# Replacements in an antibody Fv against a Bacillus Knr4/Smi1-like protein

The target was a Knr4/Smi1-like domain-containing protein from Bacillus.

Target sequence: MTEEEFRAAEKSLRASFPKAYKRLLHKKNPAEIGEWIFFPIREQGRLQKTWDDVIRQNSVCREESMPDDMIVIADNGTGDKLCLKKADGVMEETVYLWDHETAGVELYAAAIGELIENEKE

Starting Fv, with heavy and light chains each numbered sequentially: VH: EVQLVESGGGLVQPGGSLRLSCAASGFTFSDSDMNWVRQAPGKGLEWVGEIMSKYYNYTTHYAESVKGRFTISRDDSKNSLYLQMNSLKTEDTAVYYCARDDMGYRNGRLINVGFDPWGQGTTVTVSS VL: DIVMTQTPLSLSVTPGQPASISCKSSQSLLDNYGRNRLNWVLQKPGQSPQRLIYEASYRFSGVPDRFSGSGSGTDFTLKISRVEAEDVGVYYCMQLLDGYTFGQGTKLEIK

Predicted complex (target, then binder):
Amino acid sequence: MTEEEFRAAEKSLRASFPKAYKRLLHKKNPAEIGEWIFFPIREQGRLQKTWDDVIRQNSVCREESMPDDMIVIADNGTGDKLCLKKADGVMEETVYLWDHETAGVELYAAAIGELIENEKE
Amino acid sequence: EVQLVESGGGLVQPGGSLRLSCAASGFTFSDSDMNWVRQAPGKGLEWVGEIMSKYYNYTTHYAESVKGRFTISRDDSKNSLYLQMNSLKTEDTAVYYCARDDMGYRNGRLINVGFDPWGQGTTVTVSS
Amino acid sequence: DIVMTQTPLSLSVTPGQPASISCKSSQSLLDNYGRNRLNWVLQKPGQSPQRLIYEASYRFSGVPDRFSGSGSGTDFTLKISRVEAEDVGVYYCMQLLDGYTFGQGTKLEIK
């Protein structure tokens, strides 16, 4: 993917991604960490392969109970989501879990780097 | 009820221009990605192009056969989709459908499940 | 560009008999999630197209279970176990992996 494609997602979401997130998606789009499958960044040359992208997941497909300051970045097939918190045009590094049964939000990892280390076996 | 209604078809000479409209109702138009699909007389379906929702800054994509001649636009305040056709050729003679991308859910992930709804079509005839 | 090839292009079937339509793509239609990005669409006479099957084998709501889809990668089949008069029309396969491309269509008639 290109820097322009990345910036298009940031423009739509009105926030910049953490550097660790950008590095992760540059290596593989969509990315996977353990059971978590990250929503892809939409690529102009792969529109249907990246159809279920982070923009769509945070707009038309956003869960009604999702807090307004959360940006959904991954799911694990159970309905649970990983999120980043948006503040003042920036997505913070802390990774949160949104529980689909309770709609509760809790700390999951201090950053994507920690999430990667936690899923190594 | 979710509906799409095309209009603006007619007879036009080669090299001419025509603008088609598609009126949408029963869903949030501004959230939807929209498409044009055509069908020449006695022939199969051919995708013409798409325009993405506001979330993608209305980016457009076209089939190679129409690129540079056709322009897709939309007006979300009027729930309307448009197809501007320029430099028309006889092979552009067809019924033109507008169609909405639809979404489904499988294995915990959202998927594009094709088009629903389709409009009833408007006929464009390009002949001398 | 992904090319979609249907066979046969026309099919006459006695009511109550099975029908089978083949669709082949010029390249694999599996996406990054292992899903076959292939749909089947029916256009009845005088009507707009209507959806039948997504992801090669999943019926849309309201589609009779006599319709079944199978196949993976490049080779796909739509089967109708017992053709009825209401099944008359043109059947299209459609790829959704890279843009949208339809097969040429298979016209189903009752003889």
């Amino acid at each position: 993917m290109t820097e322009e494609e990345f910036r298009a997602a940031e423009k739509s979401l009105r926030a910049s991604f953490p550097k660790a997130y950008k590095r992760l998606l540059h290596k593989k789009n969509p990315a996977e960490i353990g059971e978590w499958i990250f929503f892809p960044i939409r690529e102009q040359g792969r529109l249907q392969k990246t159809w279920d992208d982070v923009i769509r997941q945070n707009s038309v497909c956003r869960e009604e109970s999702m807090p307004d300051d959360m940006i959904v970045i991954a799911d694990n097939g159970t309905g649970d989501k990983l999120c980043l918190k948006k503040a003042d045009g920036v997505m913070e590094e802390t990774v949160y879990l949104w529980d689909h049964e309770t709609a509760g939000v809790e700390l999951y990892a201090a950053a994507i780097g920690e999430l990667i280390e936690n899923e190594k076996e | 009820e979710v509906q799409l209604v095309e209009s603006g078809g007619g007879l036009v000479q080669p090299g001419g221009s025509l603008r088609l409209s598609c009126a949408a109702s029963g869903f949030t138009f501004s959230d939807s990605d929209m498409n044009w699909v055509r069908q020449a007389p006695g022939k199969g379906l051919e995708w013409v192009g798409e325009i993405m929702s506001k979330y993608y800054n209305y980016t457009t994509h076209y089939a190679e056969s129409v690129k540079g001649r056709f322009t897709i636009s939309r007006d979300d305040s009027k729930n309307s989709l448009y197809l501007q056709m320029n430099s028309l050729k006889t092979e552009d003679t067809a019924v033109y459908y507008c169609a909405r991308d639809d979404m489904g859910y499988r294995n915990g992930r959202l998927i594009n499940v094709g088009f629903d709804p389709w409009g009833q079509g408007t006929t464009v005839t390009v002949s001398s | 560009d992904i090319v979609m090839t249907q066979t046969p292009l026309s099919l006459s079937v006695t009511p109550g008999q099975p029908a089978s339509i083949s669709c082949k793509s010029s390249q694999s239609l599996l996406d990054n999630y292992g899903r076959n990005r292939l749909n089947w669409v029916l256009q009845k006479p005088g009507q707009s197209p209507q959806r039948l099957i997504y992801e090669a084998s999943y019926r849309f709501s309201g589609v009779p279970d006599r319709f079944s889809g199978s196949g993976s990668g490049t080779d796909f089949t739509l089967k109708i176990s017992r053709v009825e008069a209401e099944d008359v029309g043109v059947y299209y396969c459609m790829q959704l992996l890279d843009g949208y491309t339809f097969g040429q269509g298979t016209k189903l008639e009752i003889k």

All structures and binding effects described here came from computation rather than experiment.

Step 1. Heavy-chain Y105F and light-chain N32Y together raised predicted affinity. Light-chain N32 had rested against target P30; the larger tyrosine kept that contact, reached target K28 and hydrogen-bonded to target E32. Neighbouring light-chain Y33 gained a hydrogen bond to target D52. Heavy-chain position 105 had no stable contact either way, so the tyrosine seemed the likelier contributor, though it was not tested alone. Both replacements were kept.

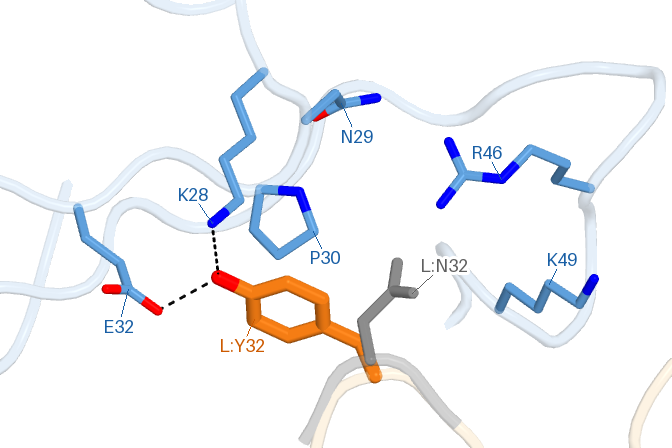
Light-chain N32Y near target K28, P30 and E32, with the old side chain gray, the new one orange and target residues blue. These views use one predicted model apiece and draw its polar contacts as dashes; the text goes by what most predictions agree on, which may be fewer bonds.

Step 2. Light-chain L97Y was predicted to strengthen binding and was carried forward. Leucine and tyrosine both lay against target K49. An aromatic ring may have offered the lysine's hydrocarbon stem a broader surface, although the contacts alone did not explain the gain.

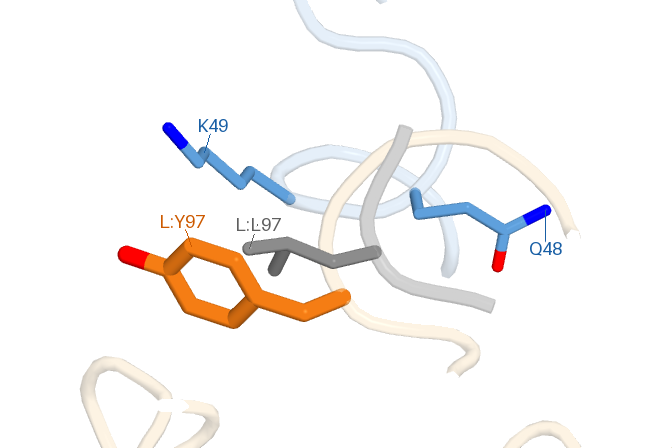
Light-chain L97Y beside target Q48 and K49.

Step 3. Heavy-chain T59D with light-chain D98R had a strongly negative predicted effect, and both were dropped. Heavy-chain T59 had only grazed target Q44, whereas aspartate hydrogen-bonded to it and formed a salt bridge with target R42. However, light-chain position 98 went from brushing target Q48 to placing a positive charge near target K49, and heavy-chain M52 lost its packing against target R42. Repulsion and lost packing plausibly outweighed the new bonds.

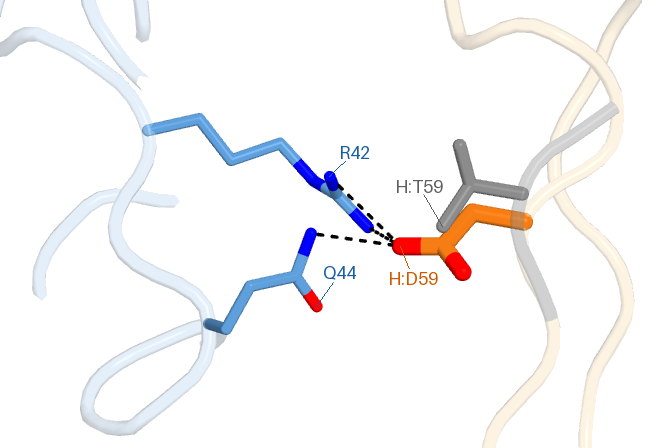
Heavy-chain T59D with target R42 and Q44.

Step 4. With heavy-chain D33L and light-chain Y97P, predicted affinity was much lower than for the best design so far. The variant could not be placed reliably on the target, leaving only the old contacts as a guide. Leucine could not reproduce the salt bridge from heavy-chain D33 to target R56, while proline removed the ring beside target K49 and may have distorted the loop. Neither was kept.

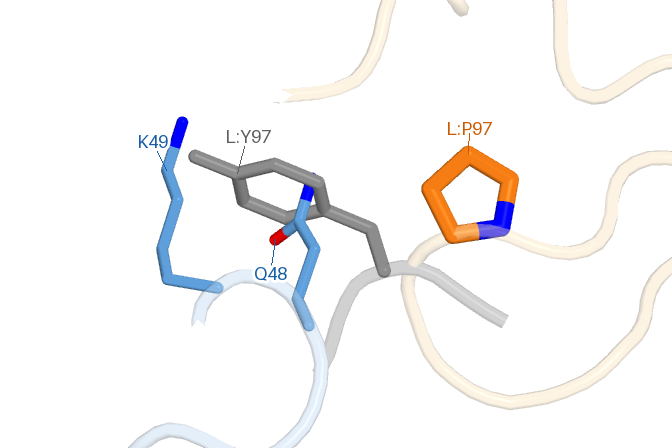
Light-chain Y97P near target Q48 and K49.

Step 5. Heavy-chain M52Y and N57I were predicted to weaken binding and were set aside. Tyrosine retained methionine's packing against target R42, added a hydrogen bond to it and reached target L47. Isoleucine lost only asparagine's faint contact with target K11. These contacts did not account for the decline, a reminder that added interactions need not improve a design.

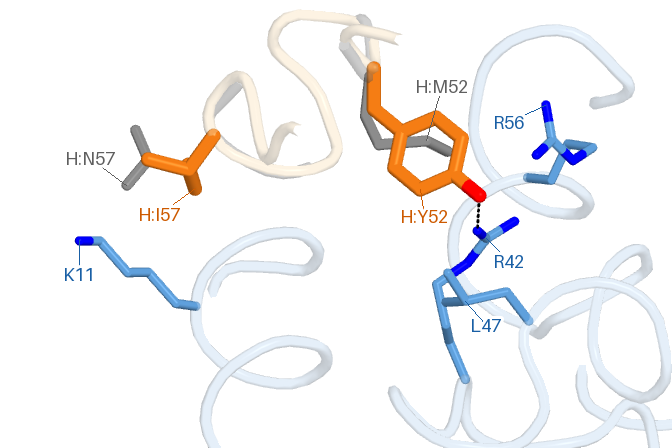
Heavy-chain M52Y and N57I with target K11, R42, L47 and R56.

Step 6. Combining heavy-chain Y56F and N112F with light-chain Y33K lowered predicted affinity sharply, and no dependable complex emerged. Heavy-chain Y56 had hydrogen-bonded to target D53 and the backbone of target R56, heavy-chain N112 to target Q48, and light-chain Y33 to target D52. Phenylalanine lacks the polar groups for such bonds, and lysine removed a ring that had leaned on target I37. Any of these losses could have mattered, and the set was discarded.

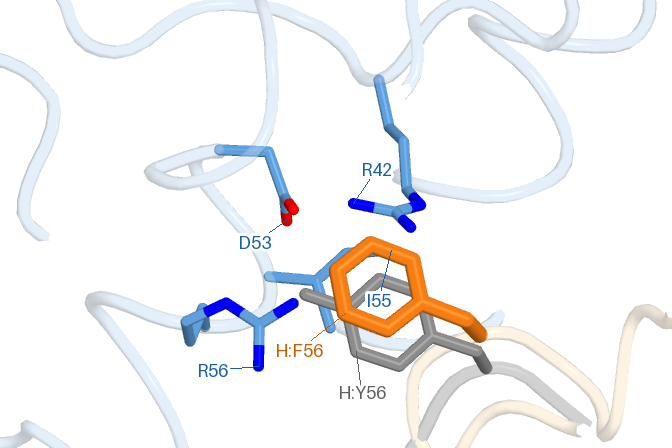
Heavy-chain Y56F, laid onto the earlier design's pose, among target R42, D53, I55 and R56.

Step 7. The predicted effect of heavy-chain Y55L and R109G plus light-chain Y33R was strongly negative, so none was retained. The new binding geometry was uncertain. Previously, heavy-chain Y55 had covered target S59 and V60, heavy-chain R109 had formed a salt bridge with target D75, and light-chain Y33 had engaged target I37 and D52. Removing aromatic surfaces and a charge pair together probably disturbed several parts of the interface.

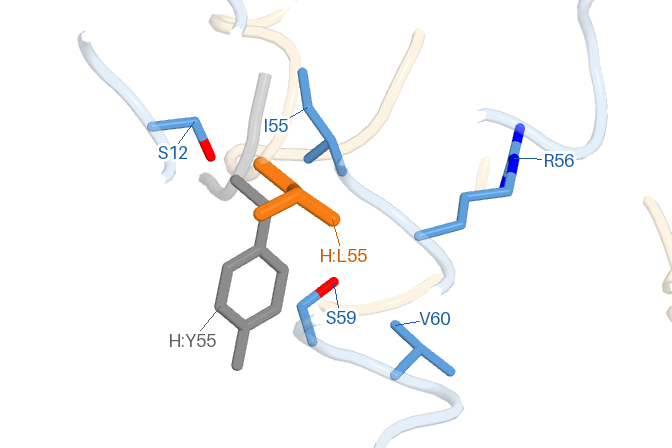
Heavy-chain Y55L beside target S12, I55, S59 and V60.

Step 8. Heavy-chain D33R and L110D were predicted to weaken binding greatly. Arginine gave up the salt bridge to target R56 and lay against target W51. Heavy-chain L110 had nestled among target W51, D52, R56 and C61; aspartate formed its own bridge to target R56 but sat near the like-charged target D52. The binder shifted, exchanging several other contacts. Moving the acidic partner evidently did not preserve the interface, and the pair was dropped.

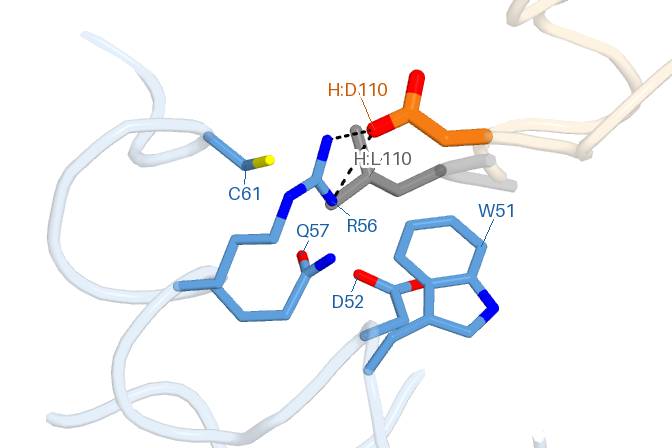
Heavy-chain L110D among target W51, D52, R56 and C61.

Step 9. Heavy-chain N57S, D101E and I111L gave much higher predicted affinity, and all three entered the best design so far. Heavy-chain D101 had scarcely reached target W51; glutamate, longer by one methylene, packed against it and formed a hydrogen bond. Heavy-chain positions 57 and 111 still only skimmed target K11 and W51, respectively. The extra reach was a plausible explanation, but this step did not separate the replacements.

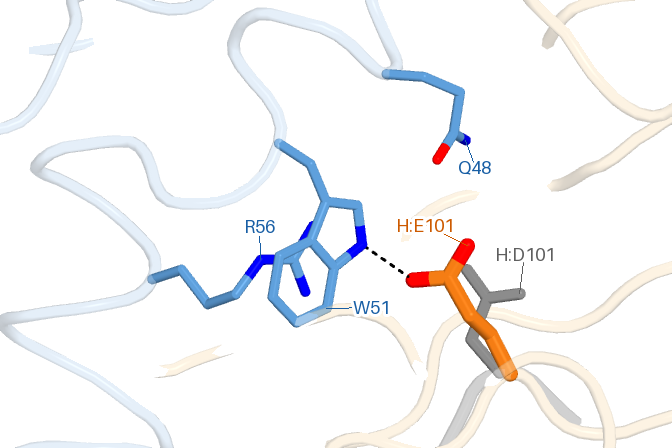
Heavy-chain D101E with target Q48, W51 and R56.

Step 10. On its own, heavy-chain Y55L had a negative predicted effect and was not kept. Tyrosine had lain across target S59 and V60, with a backbone hydrogen bond to target S12. Leucine settled against target I55 and S59 without that bond, and heavy-chain D31 also lost contact with target V60. New packing elsewhere did not compensate, suggesting that the ring suited this surface better.

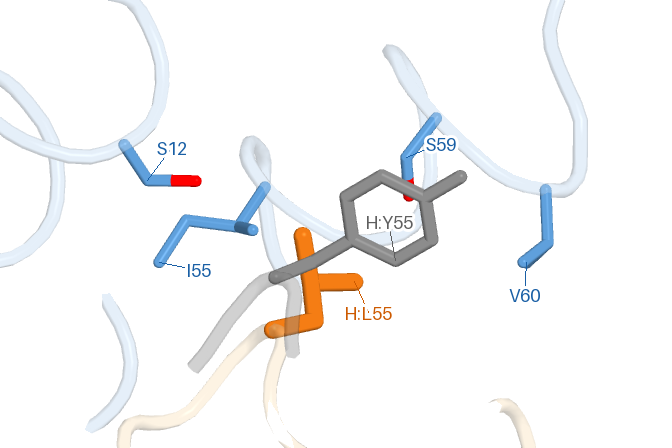
Heavy-chain Y55L with target S12, I55, S59 and V60.

Step 11. Predicted affinity was far lower with light-chain Y32R, Y97F and G99H, which were all rejected. Light-chain Y32 had contacted target K28, P30 and I37 and hydrogen-bonded to target E32; arginine retained only the proline contact. Light-chain F97 still lay against target K49, and light-chain position 99 remained marginal to target Q48. The visible losses pointed toward Y32R without excluding the others.

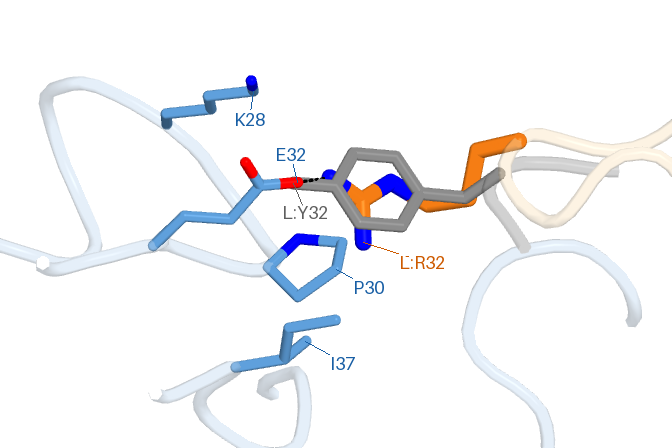
Light-chain Y32R near target K28, P30, E32 and I37.

Step 12. Heavy-chain Y55V, E101D and N112R had a large negative predicted effect and were discarded. Valine hardly reached the surface that tyrosine had covered, and aspartate lost glutamate's hold on target W51. Arginine preserved asparagine's contacts with target Q48 and W51. Other hydrogen bonds rearranged, with losses from heavy-chain H61 to target Q44 and from light-chain Y100 to target Q48. The result was consistent with a need for reach at heavy-chain positions 55 and 101.

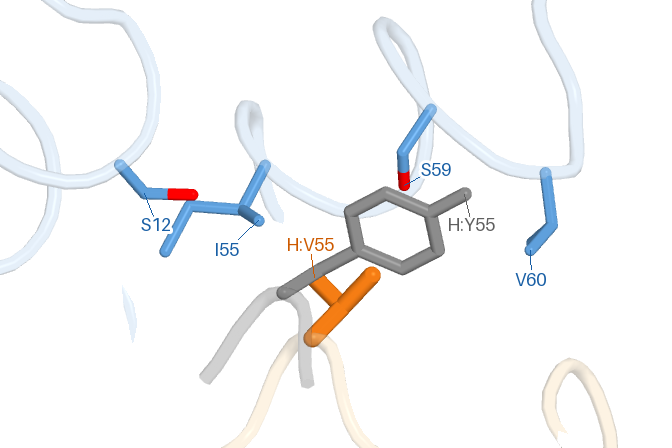
Heavy-chain Y55V beside target S12, I55, S59 and V60.

Step 13. Heavy-chain D31L and L111Q with light-chain L96D were predicted to weaken binding severely, and none was kept. Heavy-chain D31 had rested on target V60, while heavy-chain L111 and light-chain L96 had only brushed target W51 and Q48, respectively. With such modest old contacts and no trustworthy model of the new complex, the cause remained unclear.

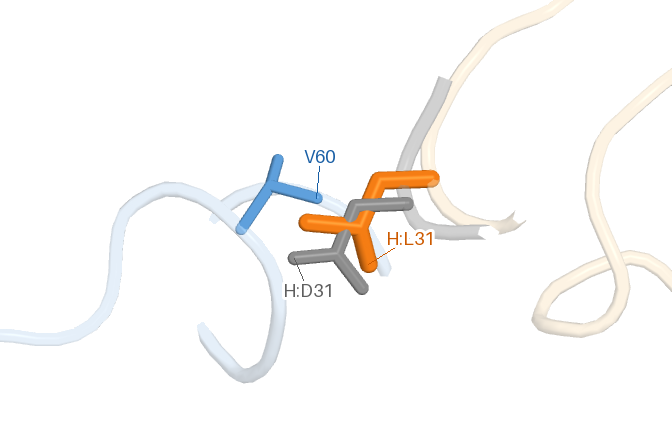
Heavy-chain D31L next to target V60.

Step 14. Reverting heavy-chain L111I left predicted affinity essentially unchanged, so leucine stayed. Both isomers made only glancing contact with target W51. This suggested that the gain in step 9 had come mainly from heavy-chain D101E, N57S or both.

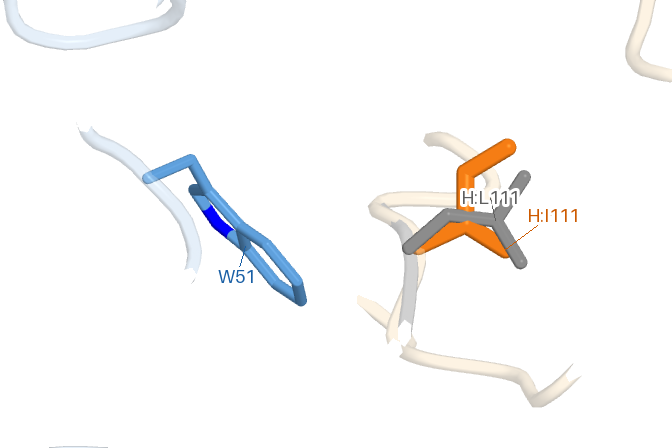
Heavy-chain L111I beside target W51.

Step 15. Heavy-chain L111T with light-chain Y32E lowered predicted affinity, and the pair was dropped. Threonine, like leucine, only skimmed target W51. Glutamate lost tyrosine's packing and its hydrogen bond to target E32, ending up loosely near target R46 and K49. As with arginine in step 11, a flexible charged side chain seemed a poor substitute for the ring.

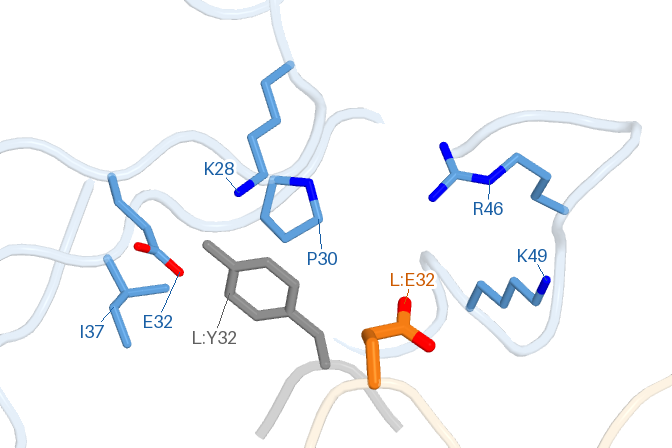
Light-chain Y32E with target K28, P30, E32, I37, R46 and K49.

Step 16. For heavy-chain E50Y and Y56T plus light-chain Y100A, the predicted effect was strongly negative, and the best design so far stood. No reliable arrangement was obtained. The replacements removed the charge that paired heavy-chain E50 with target R42, the heavy-chain Y56 ring among target R42, D53 and I55, and the light-chain Y100 side chain that engaged target Q48. Each loss could have contributed.

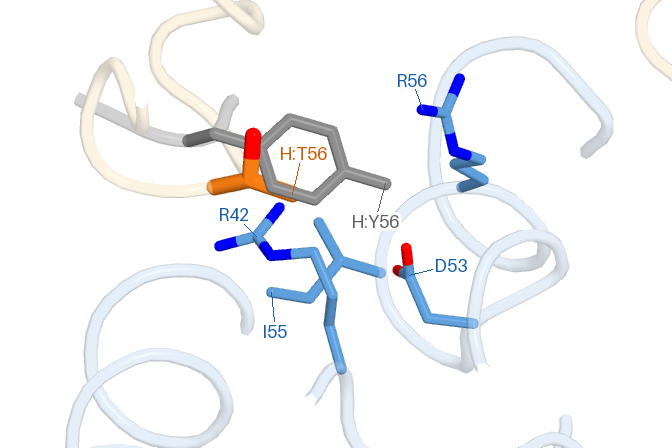
Heavy-chain Y56T among target R42, D53, I55 and R56.

Step 17. Heavy-chain S53N and G108N had a positive predicted effect, and both were kept. Heavy-chain G108 had only grazed target D75 and G77; asparagine hydrogen-bonded to the backbone of target G77 and lay along target G77, T78 and G79. Heavy-chain N53 gained just a faint contact with target V60, while heavy-chain Y56 added packing against target R56. An amide meeting the accessible backbone of a glycine-rich loop was the likeliest explanation, though it was not isolated.

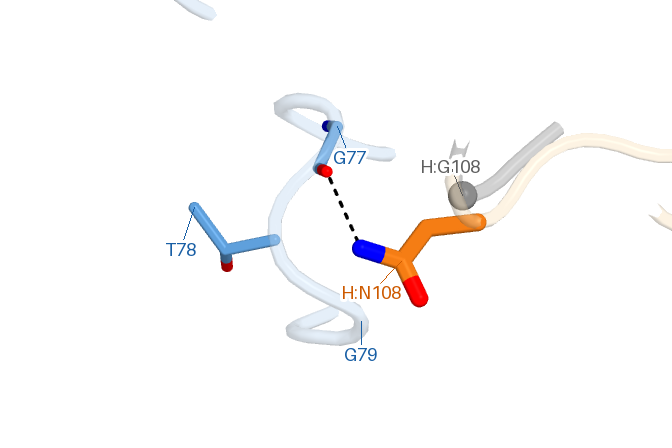
Heavy-chain G108N with target G77, T78 and G79.

The best design overall carried heavy-chain S53N, N57S, D101E, Y105F, G108N and I111L, with light-chain N32Y and L97Y. Its predicted affinity was much higher than the starting design's, and its interface was modelled with confidence.

Final sequence: VH: EVQLVESGGGLVQPGGSLRLSCAASGFTFSDSDMNWVRQAPGKGLEWVGEIMNKYYSYTTHYAESVKGRFTISRDDSKNSLYLQMNSLKTEDTAVYYCAREDMGFRNNRLLNVGFDPWGQGTTVTVSS VL: DIVMTQTPLSLSVTPGQPASISCKSSQSLLDYYGRNRLNWVLQKPGQSPQRLIYEASYRFSGVPDRFSGSGSGTDFTLKISRVEAEDVGVYYCMQLYDGYTFGQGTKLEIK

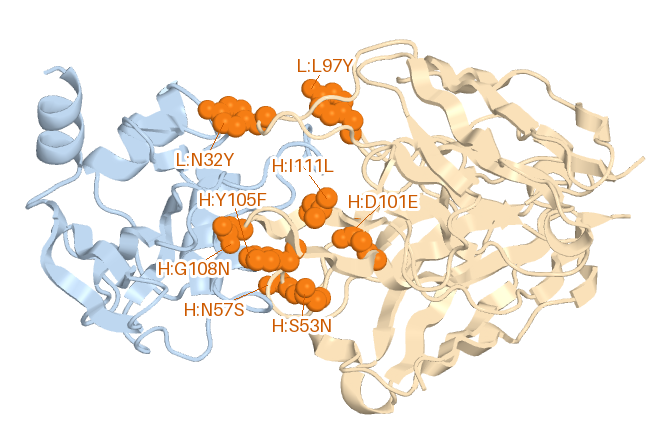
The whole final complex, with the target pale blue, the binder pale orange and side chains that differ from the start as orange spheres.

The predictions favored a binder that surrounded target W51 and R56 with hydrophobic heavy-chain M103 and L110, a long acidic side chain at heavy-chain 101 to reach the tryptophan, and heavy-chain D33 to pair with the arginine. They favored tyrosines at heavy-chain 55 and 56 and light-chain 32, 33, 97 and 100, mostly combining packing with hydrogen bonds. Heavy-chain N108, R109 and N112 supplied polar partners for target G77, D75 and Q48, respectively. Among these preferences, only the tyrosines at heavy-chain 55 and light-chain 97 were tested singly; the rest were inferred from contacts and combined replacements. The predictions argued against trading interface tyrosines for smaller or charged residues, breaking established salt bridges, and placing positive charge near target K49 or negative charge near target D52.